# Binding an acidic and hydrophobic site on a YopX family protein

This site on a YopX family protein from Bacillaceae puts carboxylates right beside aromatic and aliphatic side chains. A binder has to cover the greasy surface without leaving nearby charges and backbone groups stripped of water and unpartnered. All structures and binding outcomes here come from computational prediction, not measurement.

Target sequence: MNEIKFRGLDADGNWFIGSHLKTGTGMHYIVPQNVIGSLPQYSVRAETVGQYSGLVDIKGNQIYNADLIKDDENFIWEVCYKQGVFYAKCDDLLALQILSTVNLYGVVIGNIHEHPELLTA

Starting minibinder, 86 residues: MSVDIIYGDRVFRFELEGDELRVFVREPGDEEFRPWEKAAKYSSKLREKLEKYIRSGDDERLERLALRNLVNLYPGQPPELTIIRR

The two are predicted to dock like this:
């Protein structure tokens, strides 16, 4: 997979996908790719910026950092990025597994920014 | 009722009496089972599913759950296990 991209959420709740820019003053932007002419820069909340993992779930949905994945036993896994590797974490299973295992038996159902309630019992 | 799960060189013994699940481990080189301290951290969801699959004899699902739980805790073992019901 050659696709390198990020998502980010603006103050109004809109998602943008593309290149990520961080300024020296700490501002974060998403720059959509495949734009003709001037490149728009969308201001996004820093904590919502998430990298595409390069992996898809069982249904073909692209998996980004901070996504929530429901497995075939109905446990919820949080996608996280640690030291160059994408993992999925499930506290109920006491598990931290490499994402390329969990994507084979789970489906993205949300993310921690929009659906934090999915992590609460 | 009781189920032994062999994972690598460890044996995990799951004893279910009424509503109480107790888990023991026999470490490599030991002859005796000892209470497995990590079972105290099981969520109620995991505990309930383990109990359900132990009672029902659903070894396929029991293997799936146990493997997902054990692989991270004891890395360096083949990702496979054996279930022995007693």
């Amino acid at each position: 997979m050659n696709e390198i991209k990020f998502r980010g959420l603006d103050a109004d709740g809109n998602w943008f996908i593309g290149s990520h820019l961080k300024t020296g003053t700490g501002m974060h932007y998403i720059v959509p790719q495949n734009v003709i002419g001037s490149l728009p820069q969308y201001s996004v909340r820093a904590e919502t910026v998430g990298q595409y993992s390069g992996l898809v779930d069982i249904k073909g949905n692209q998996i980004y950092n901070a996504d929530l994945i429901k497995d075939d036993e109905n446990f919820i896994w949080e996608v996280c990025y640690k030291q160059g590797v994408f993992y999925a974490k499930c506290d109920d299973l006491l598990a931290l597994q490499i994402l390329s295992t969990v994507n084979l038996y789970g489906v993205v159902i949300g993310n921690i920014h929009e659906h934090p309630e999915l992590l609460t019992a | 009722m009781s189920v032994d799960i062999i994972y690598g060189d460890r044996v995990f013994r799951f004893e279910l009496e009424g509503d109480e699940l107790r888990v023991f481990v026999r470490e490599p080189g030991d002859e005796e089972f000892r209470p497995w301290e990590k079972a105290a951290k099981y969520s109620s969801k995991l505990r309930e599913k383990l109990e359900k699959y132990i009672r029902s004899g659903d070894d396929e699902r029991l293997e799936r759950l146990a493997l997902r739980n054990l692989v991270n805790l004891y890395p360096g073992q083949p990702p496979e296990l054996t279930i022995i019901r007693r």

The target offers an acidic stretch (D71, D72, E73), strand residues including F75, W77 and L94 to Q97, and helical residues including D92, L93, V102 and Y105. The binder meets them mainly with its second and third helices. Every swap is in the binder, and each variant is built on and compared with the running best, initially the starting design.

## 1. K38G/R61M

Predicted affinity falls with K38G/R61M. Binder positions 38 and 61 only graze target L94 and E73, respectively, before and after. Elsewhere, binder R64 loses its salt bridge to target E73, and binder N72 its packing on target L96. The cost may be indirect, and cannot be assigned to either swap.

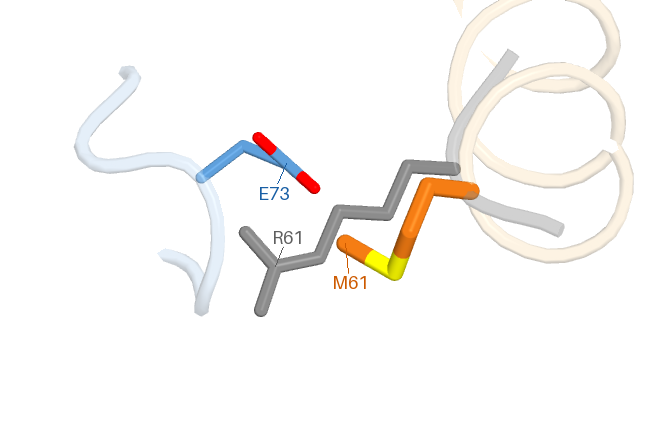
R61M beside target E73, with the old side chain gray, the new one orange and target residues blue. Each close-up shows one of several predicted models, with close polar atoms joined by dashes; only those that persist from model to model count as bonds in the text.

## 2. S43K/N72V

S43K/N72V is disfavored by the calculation. Binder S43, in the loop before helix 2, hydrogen-bonds to the backbone of target D92; lysine keeps the packing there but loses that bond. In helix 3, valine rests on target A95 and L96 as asparagine did. The missing bond is a plausible cause, though the swaps are not separated.

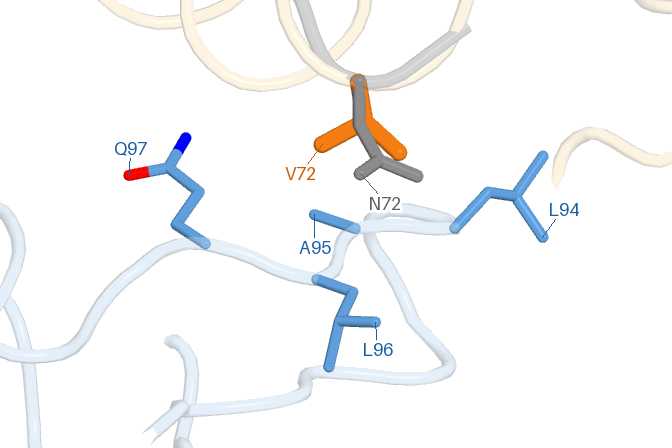
N72V with target L94, A95, L96 and Q97.

## 3. N72S

N72S gives a better predicted binder and becomes the running best. Serine keeps the packing on target A95 and L96 and adds a hydrogen bond to the L96 backbone. Its short reach probably places the hydroxyl well against this strand, and valine has no such group to offer.

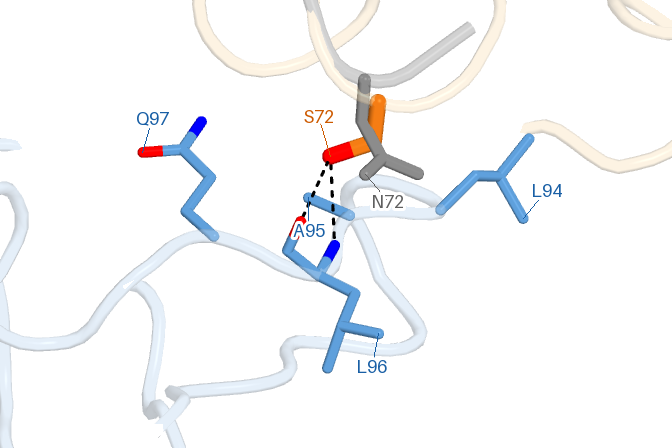
N72S with target L94 through Q97.

## 4. L46Y

L46Y is expected to hurt. Both side chains at this helix 2 position pack on target F75 and L93. Binder K45 loses its packing on target N74, while binder S43 gains a hydrogen bond to target D92. These small shifts leave the result unclear, though a bulky, polar-tipped ring may fit less well than leucine.

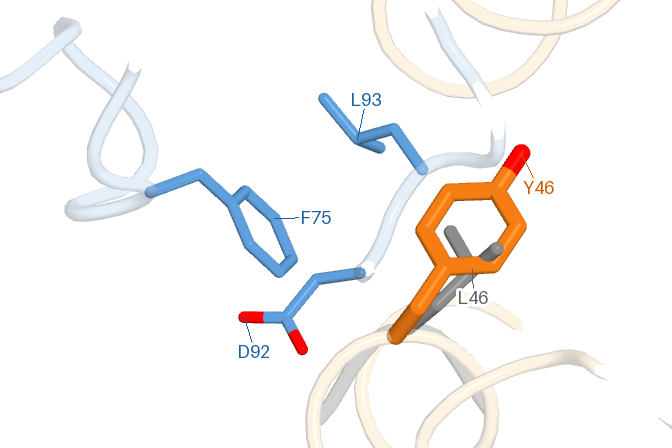
L46Y with target F75, D92 and L93.

## 5. V71S/E80R

Predicted affinity rises with V71S/E80R, and both swaps are carried forward. Binder V71 in helix 3 had no stable contact, whereas serine hydrogen-bonds to target Q97, as binder S72 now also does. Binder R64 and L65 gain packing on target D72 and E73, respectively.

Pairing hydroxyls with the glutamine amide is an appealing explanation. Binder loop position 80 has no lasting contact either way, but its charge reversal could also help near an acidic target.

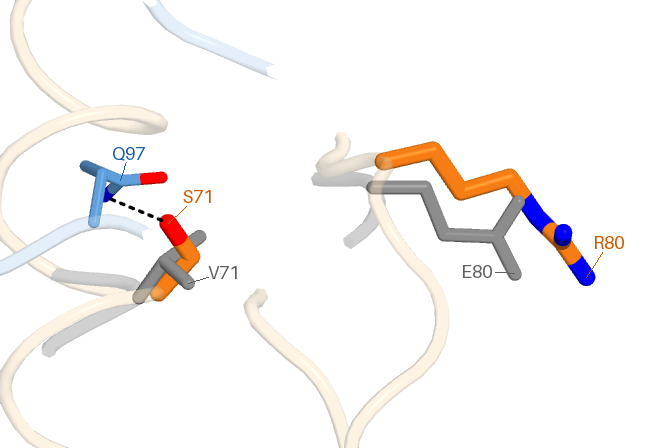
V71S and E80R, with target Q97.

## 6. R68F

R68F leaves predicted affinity about level and is not kept. Arginine in helix 3 formed salt bridges with target D71 and D72. Phenylalanine gives those up, retains the Y105 packing and backbone hydrogen bond to Q97, and adds packing on target W77, L93, Q97 and V102. Binder R61 picks up target D72, but binder L46 loses target F75. Hydrophobic burial seems roughly to offset the losses.

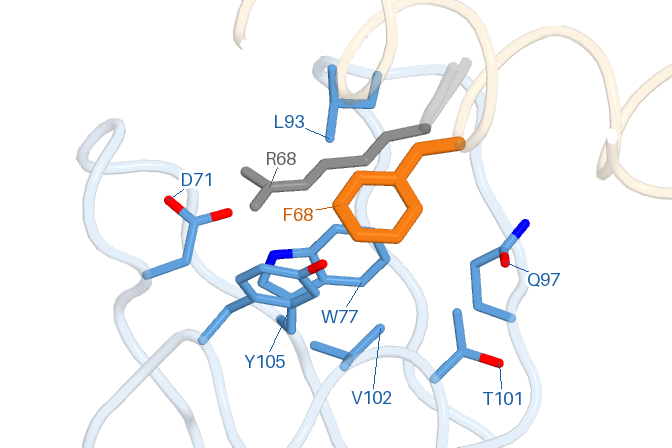
R68F among target D71, W77, L93, Q97, V102 and Y105.

## 7. K45L/Y53H/R68F

The calculation favors K45L/Y53H/R68F, making it the running best. In helix 2, leucine gives up the lysine's hydrogen bond to the target N74 backbone but still covers target F75. Histidine preserves the tyrosine's hydrogen bond and packing with target E73. Binder F68 occupies the same hydrophobic patch as before, and binder R61 gains a salt bridge to target D72 and packing on E73.

Since R68F alone was neutral, the gain appears to need at least one helix 2 swap, perhaps together with the ring.

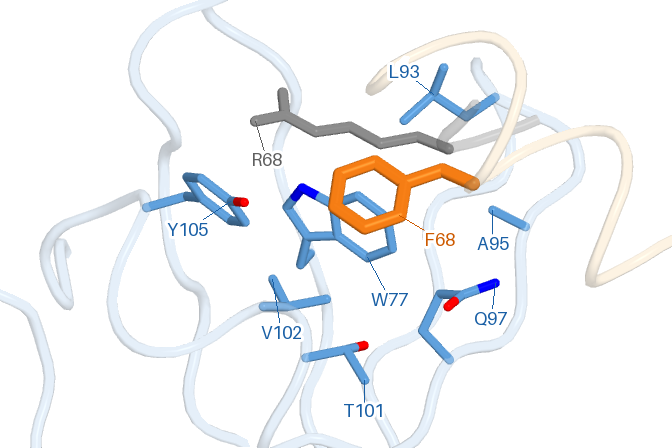
R68F with target W77, L93, Q97, V102 and Y105.

## 8. H53K/R64N/N69Y

H53K/R64N/N69Y is strongly disfavored, and the model cannot place it reliably on the target. The replaced residues all made polar contacts: binder H53 with target E73, binder R64 with target D72, and binder N69 with the target L93 backbone. Disturbing them together may be too much, but there are no trustworthy new contacts to examine.

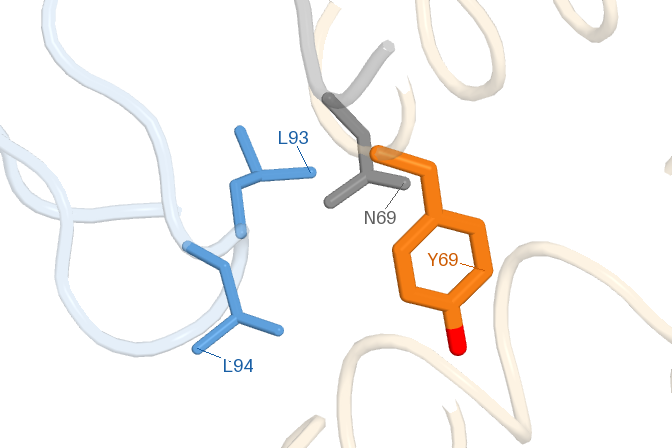
N69Y near target L93 and L94, with the variant laid onto the earlier design's pose.

## 9. S44R

S44R makes essentially no difference to predicted affinity and is set aside. Neither residue at this helix 2 position holds a contact with the target. Extra positive charge without a partner apparently offers little here.

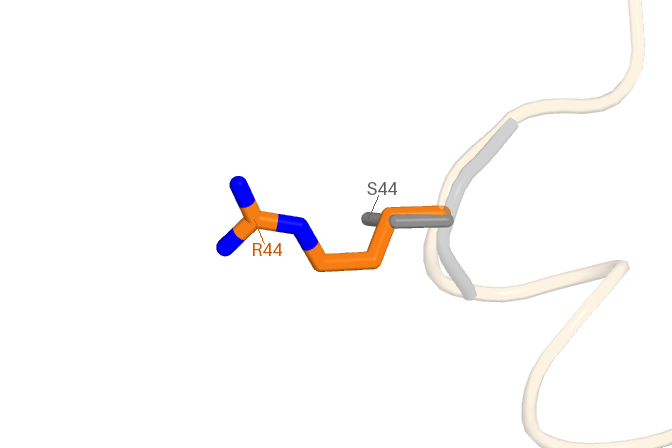
S44R, with no target residue close enough to be drawn.

## 10. S43A

Predicted affinity falls sharply with S43A, and no dependable bound arrangement emerges. Alanine removes only the hydroxyl of the serine that hydrogen-bonded to the target D92 backbone. That group probably anchors the loop, and may also stabilize the start of helix 2, a common role for serine.

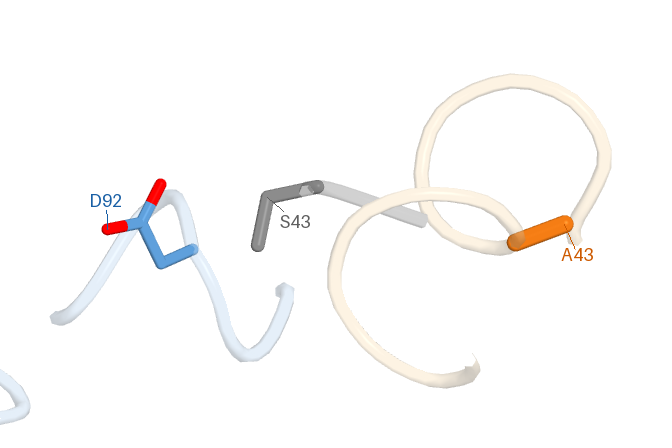
S43A near target D92, with the variant superimposed on the earlier design's pose.

## 11. L45I/H53R

L45I/H53R is a much poorer predicted binder. Isoleucine still touches target F75, and arginine replaces the histidine's hydrogen bond and packing on target E73 with a salt bridge. However, binder L46 loses target F75, and binder R61 loses its bridge to target D72 and packing on E73. Either isoleucine's branching or arginine's length could be unsettling its neighbors.

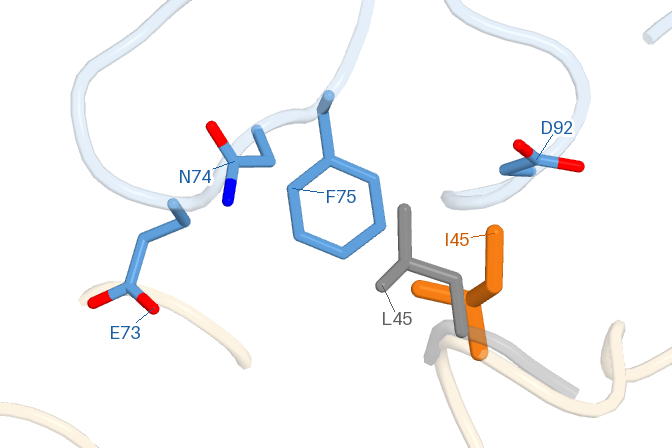
L45I with target E73, N74, F75 and D92.

## 12. L46F/F68R/S72N

L46F/F68R/S72N is expected to hurt considerably. Binder F46 keeps the leucine's partners, target F75 and L93. Arginine at 68 regains a salt bridge to target D71 but gives up packing on L93, V102 and Y105. Asparagine at 72 hydrogen-bonds to the target L94 backbone instead of L96 and Q97. Undoing the helpful N72S likely contributes, though the shares are unknown.

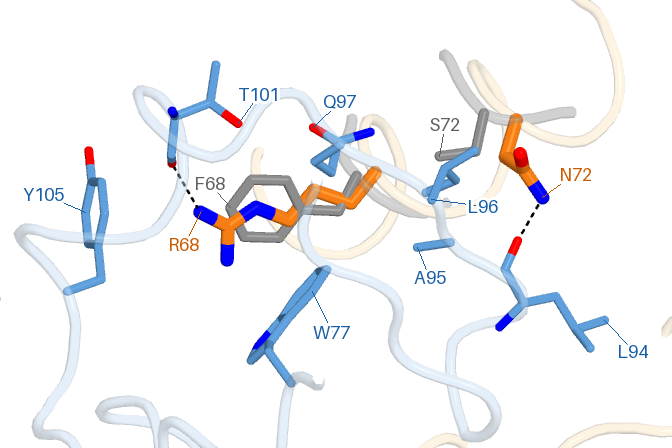
F68R and S72N with target W77, L94 through Q97, T101 and Y105.

## 13. H53K

H53K lowers predicted affinity. Lysine forms a salt bridge with target E73, but the histidine's hydrogen bond and packing disappear, as does binder R61's packing on that glutamate. Together with H53R, this suggests that a ring that both covers and hydrogen-bonds to E73 suits it better than a flexible cation.

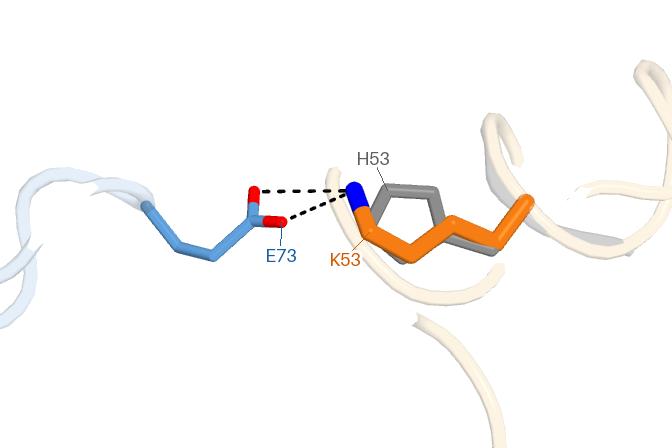
H53K beside target E73.

## 14. L45A/L65R

The calculation heavily disfavors L45A/L65R. Alanine still reaches target F75, with less surface to offer. In helix 3, arginine keeps the leucine's F75 contact and adds salt bridges to target D71, D72 and E73. Meanwhile, binder L46 loses target F75, binder K49 its bridge to target E73, and binder H53 its packing there. The arginine may be displacing established partners, although alanine could also be responsible.

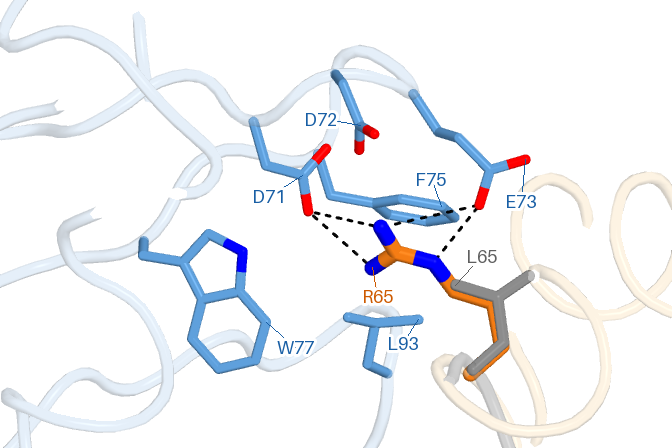
L65R with target D71, D72, E73, F75, W77 and L93.

## 15. S43R/L45K/H53N

With S43R/L45K/H53N, predicted affinity drops steeply. Arginine bridges to target D92 but lacks the serine's backbone hydrogen bond. Lysine recovers its bond to the target N74 backbone, asparagine lets go of target E73, and binder L46 slips off target F75. The loss is consistent with the other replacements of binder S43, but does not isolate it.

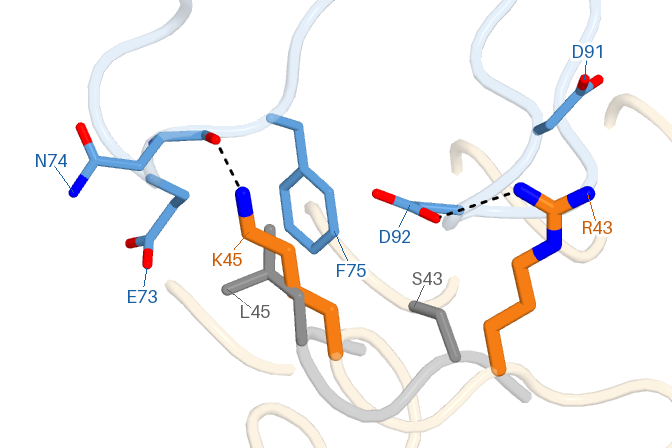
L45K and S43R with target E73, N74, F75, D91 and D92.

## 16. L45A/R61L/L73V

L45A/R61L/L73V makes a far weaker predicted binder. Alanine only brushes target F75, leucine at 61 cannot keep the salt bridges to target D72 and E73, and valine loses a marginal contact with target L94. Binder L46, K49 and H53 shed the same contacts as in variant 14. The shared L45A hints that leucine supports helix 2's fit, though it is never tested alone.

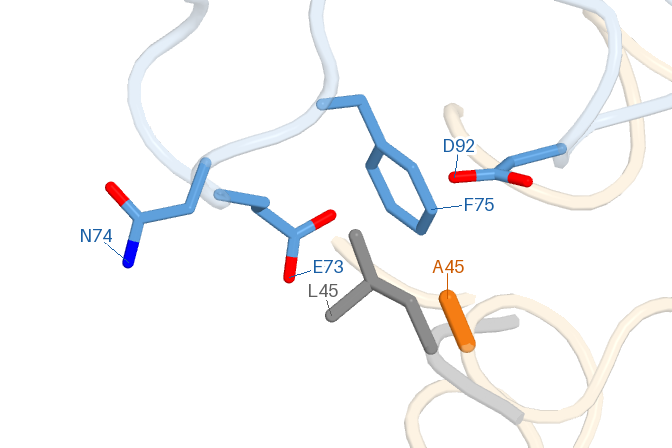
L45A with target E73, N74, F75 and D92.

## 17. K49R/Y74F

K49R/Y74F is about neutral in the calculation, so the running best stands. Arginine in helix 2 preserves the lysine's salt bridge to target E73 and packing on F75. Binder loop position 74 makes no persistent contact with either ring. Both swaps conserve the main chemistry, which fits the result.

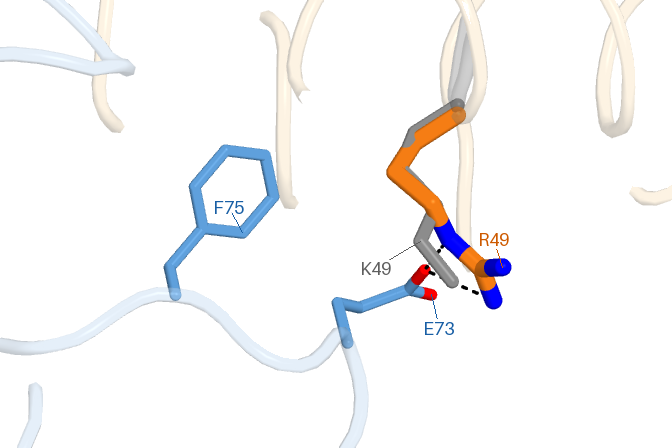
K49R with target E73 and F75.

## What this target wants

The overall best is variant 7, a far better predicted binder than the start, with a confidently modelled interface. It carries K45L, Y53H, R68F, V71S, N72S and E80R.

Final sequence: MSVDIIYGDRVFRFELEGDELRVFVREPGDEEFRPWEKAAKYSSLLREKLEKHIRSGDDERLERLALFNLSSLYPGQPPRLTIIRR

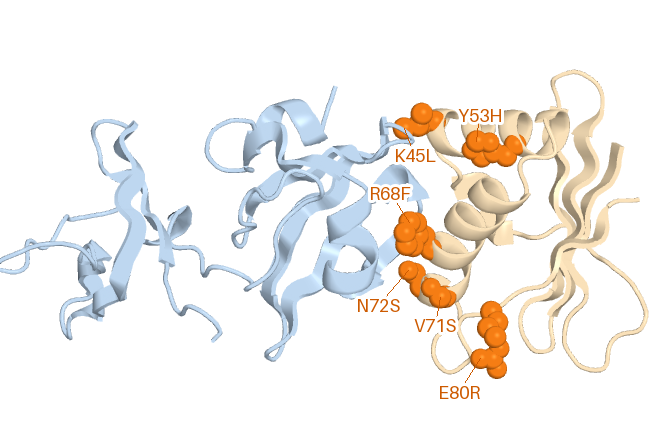
The final complex, with the target pale blue, the binder pale orange and side chains that differ from the start as orange spheres.

The predictions favor small hydroxyls where the binder approaches the target backbone: S43 at target D92, and S72 at target L96. Binder S71 joins S72 on target Q97, and binder N69 bonds to the target L93 backbone.

For the hydrophobic surface, they favor leucines at binder 45, 46 and 65 around target F75. Binder F68 covers target W77, L93, V102 and Y105, though it is neutral alone. At the acidic stretch, the favored design places binder R61 and R64 on target D72, and binder H53 and K49 on target E73, with arginine apparently tolerated at 49.

The calculations argue against removing binder S43's hydroxyl, putting tyrosine at 46, or replacing H53 with a long cation. Variants that disturb the leucines around target F75 also fare poorly, even with new salt bridges. Add charge only where it preserves the existing packing and hydrogen bonds.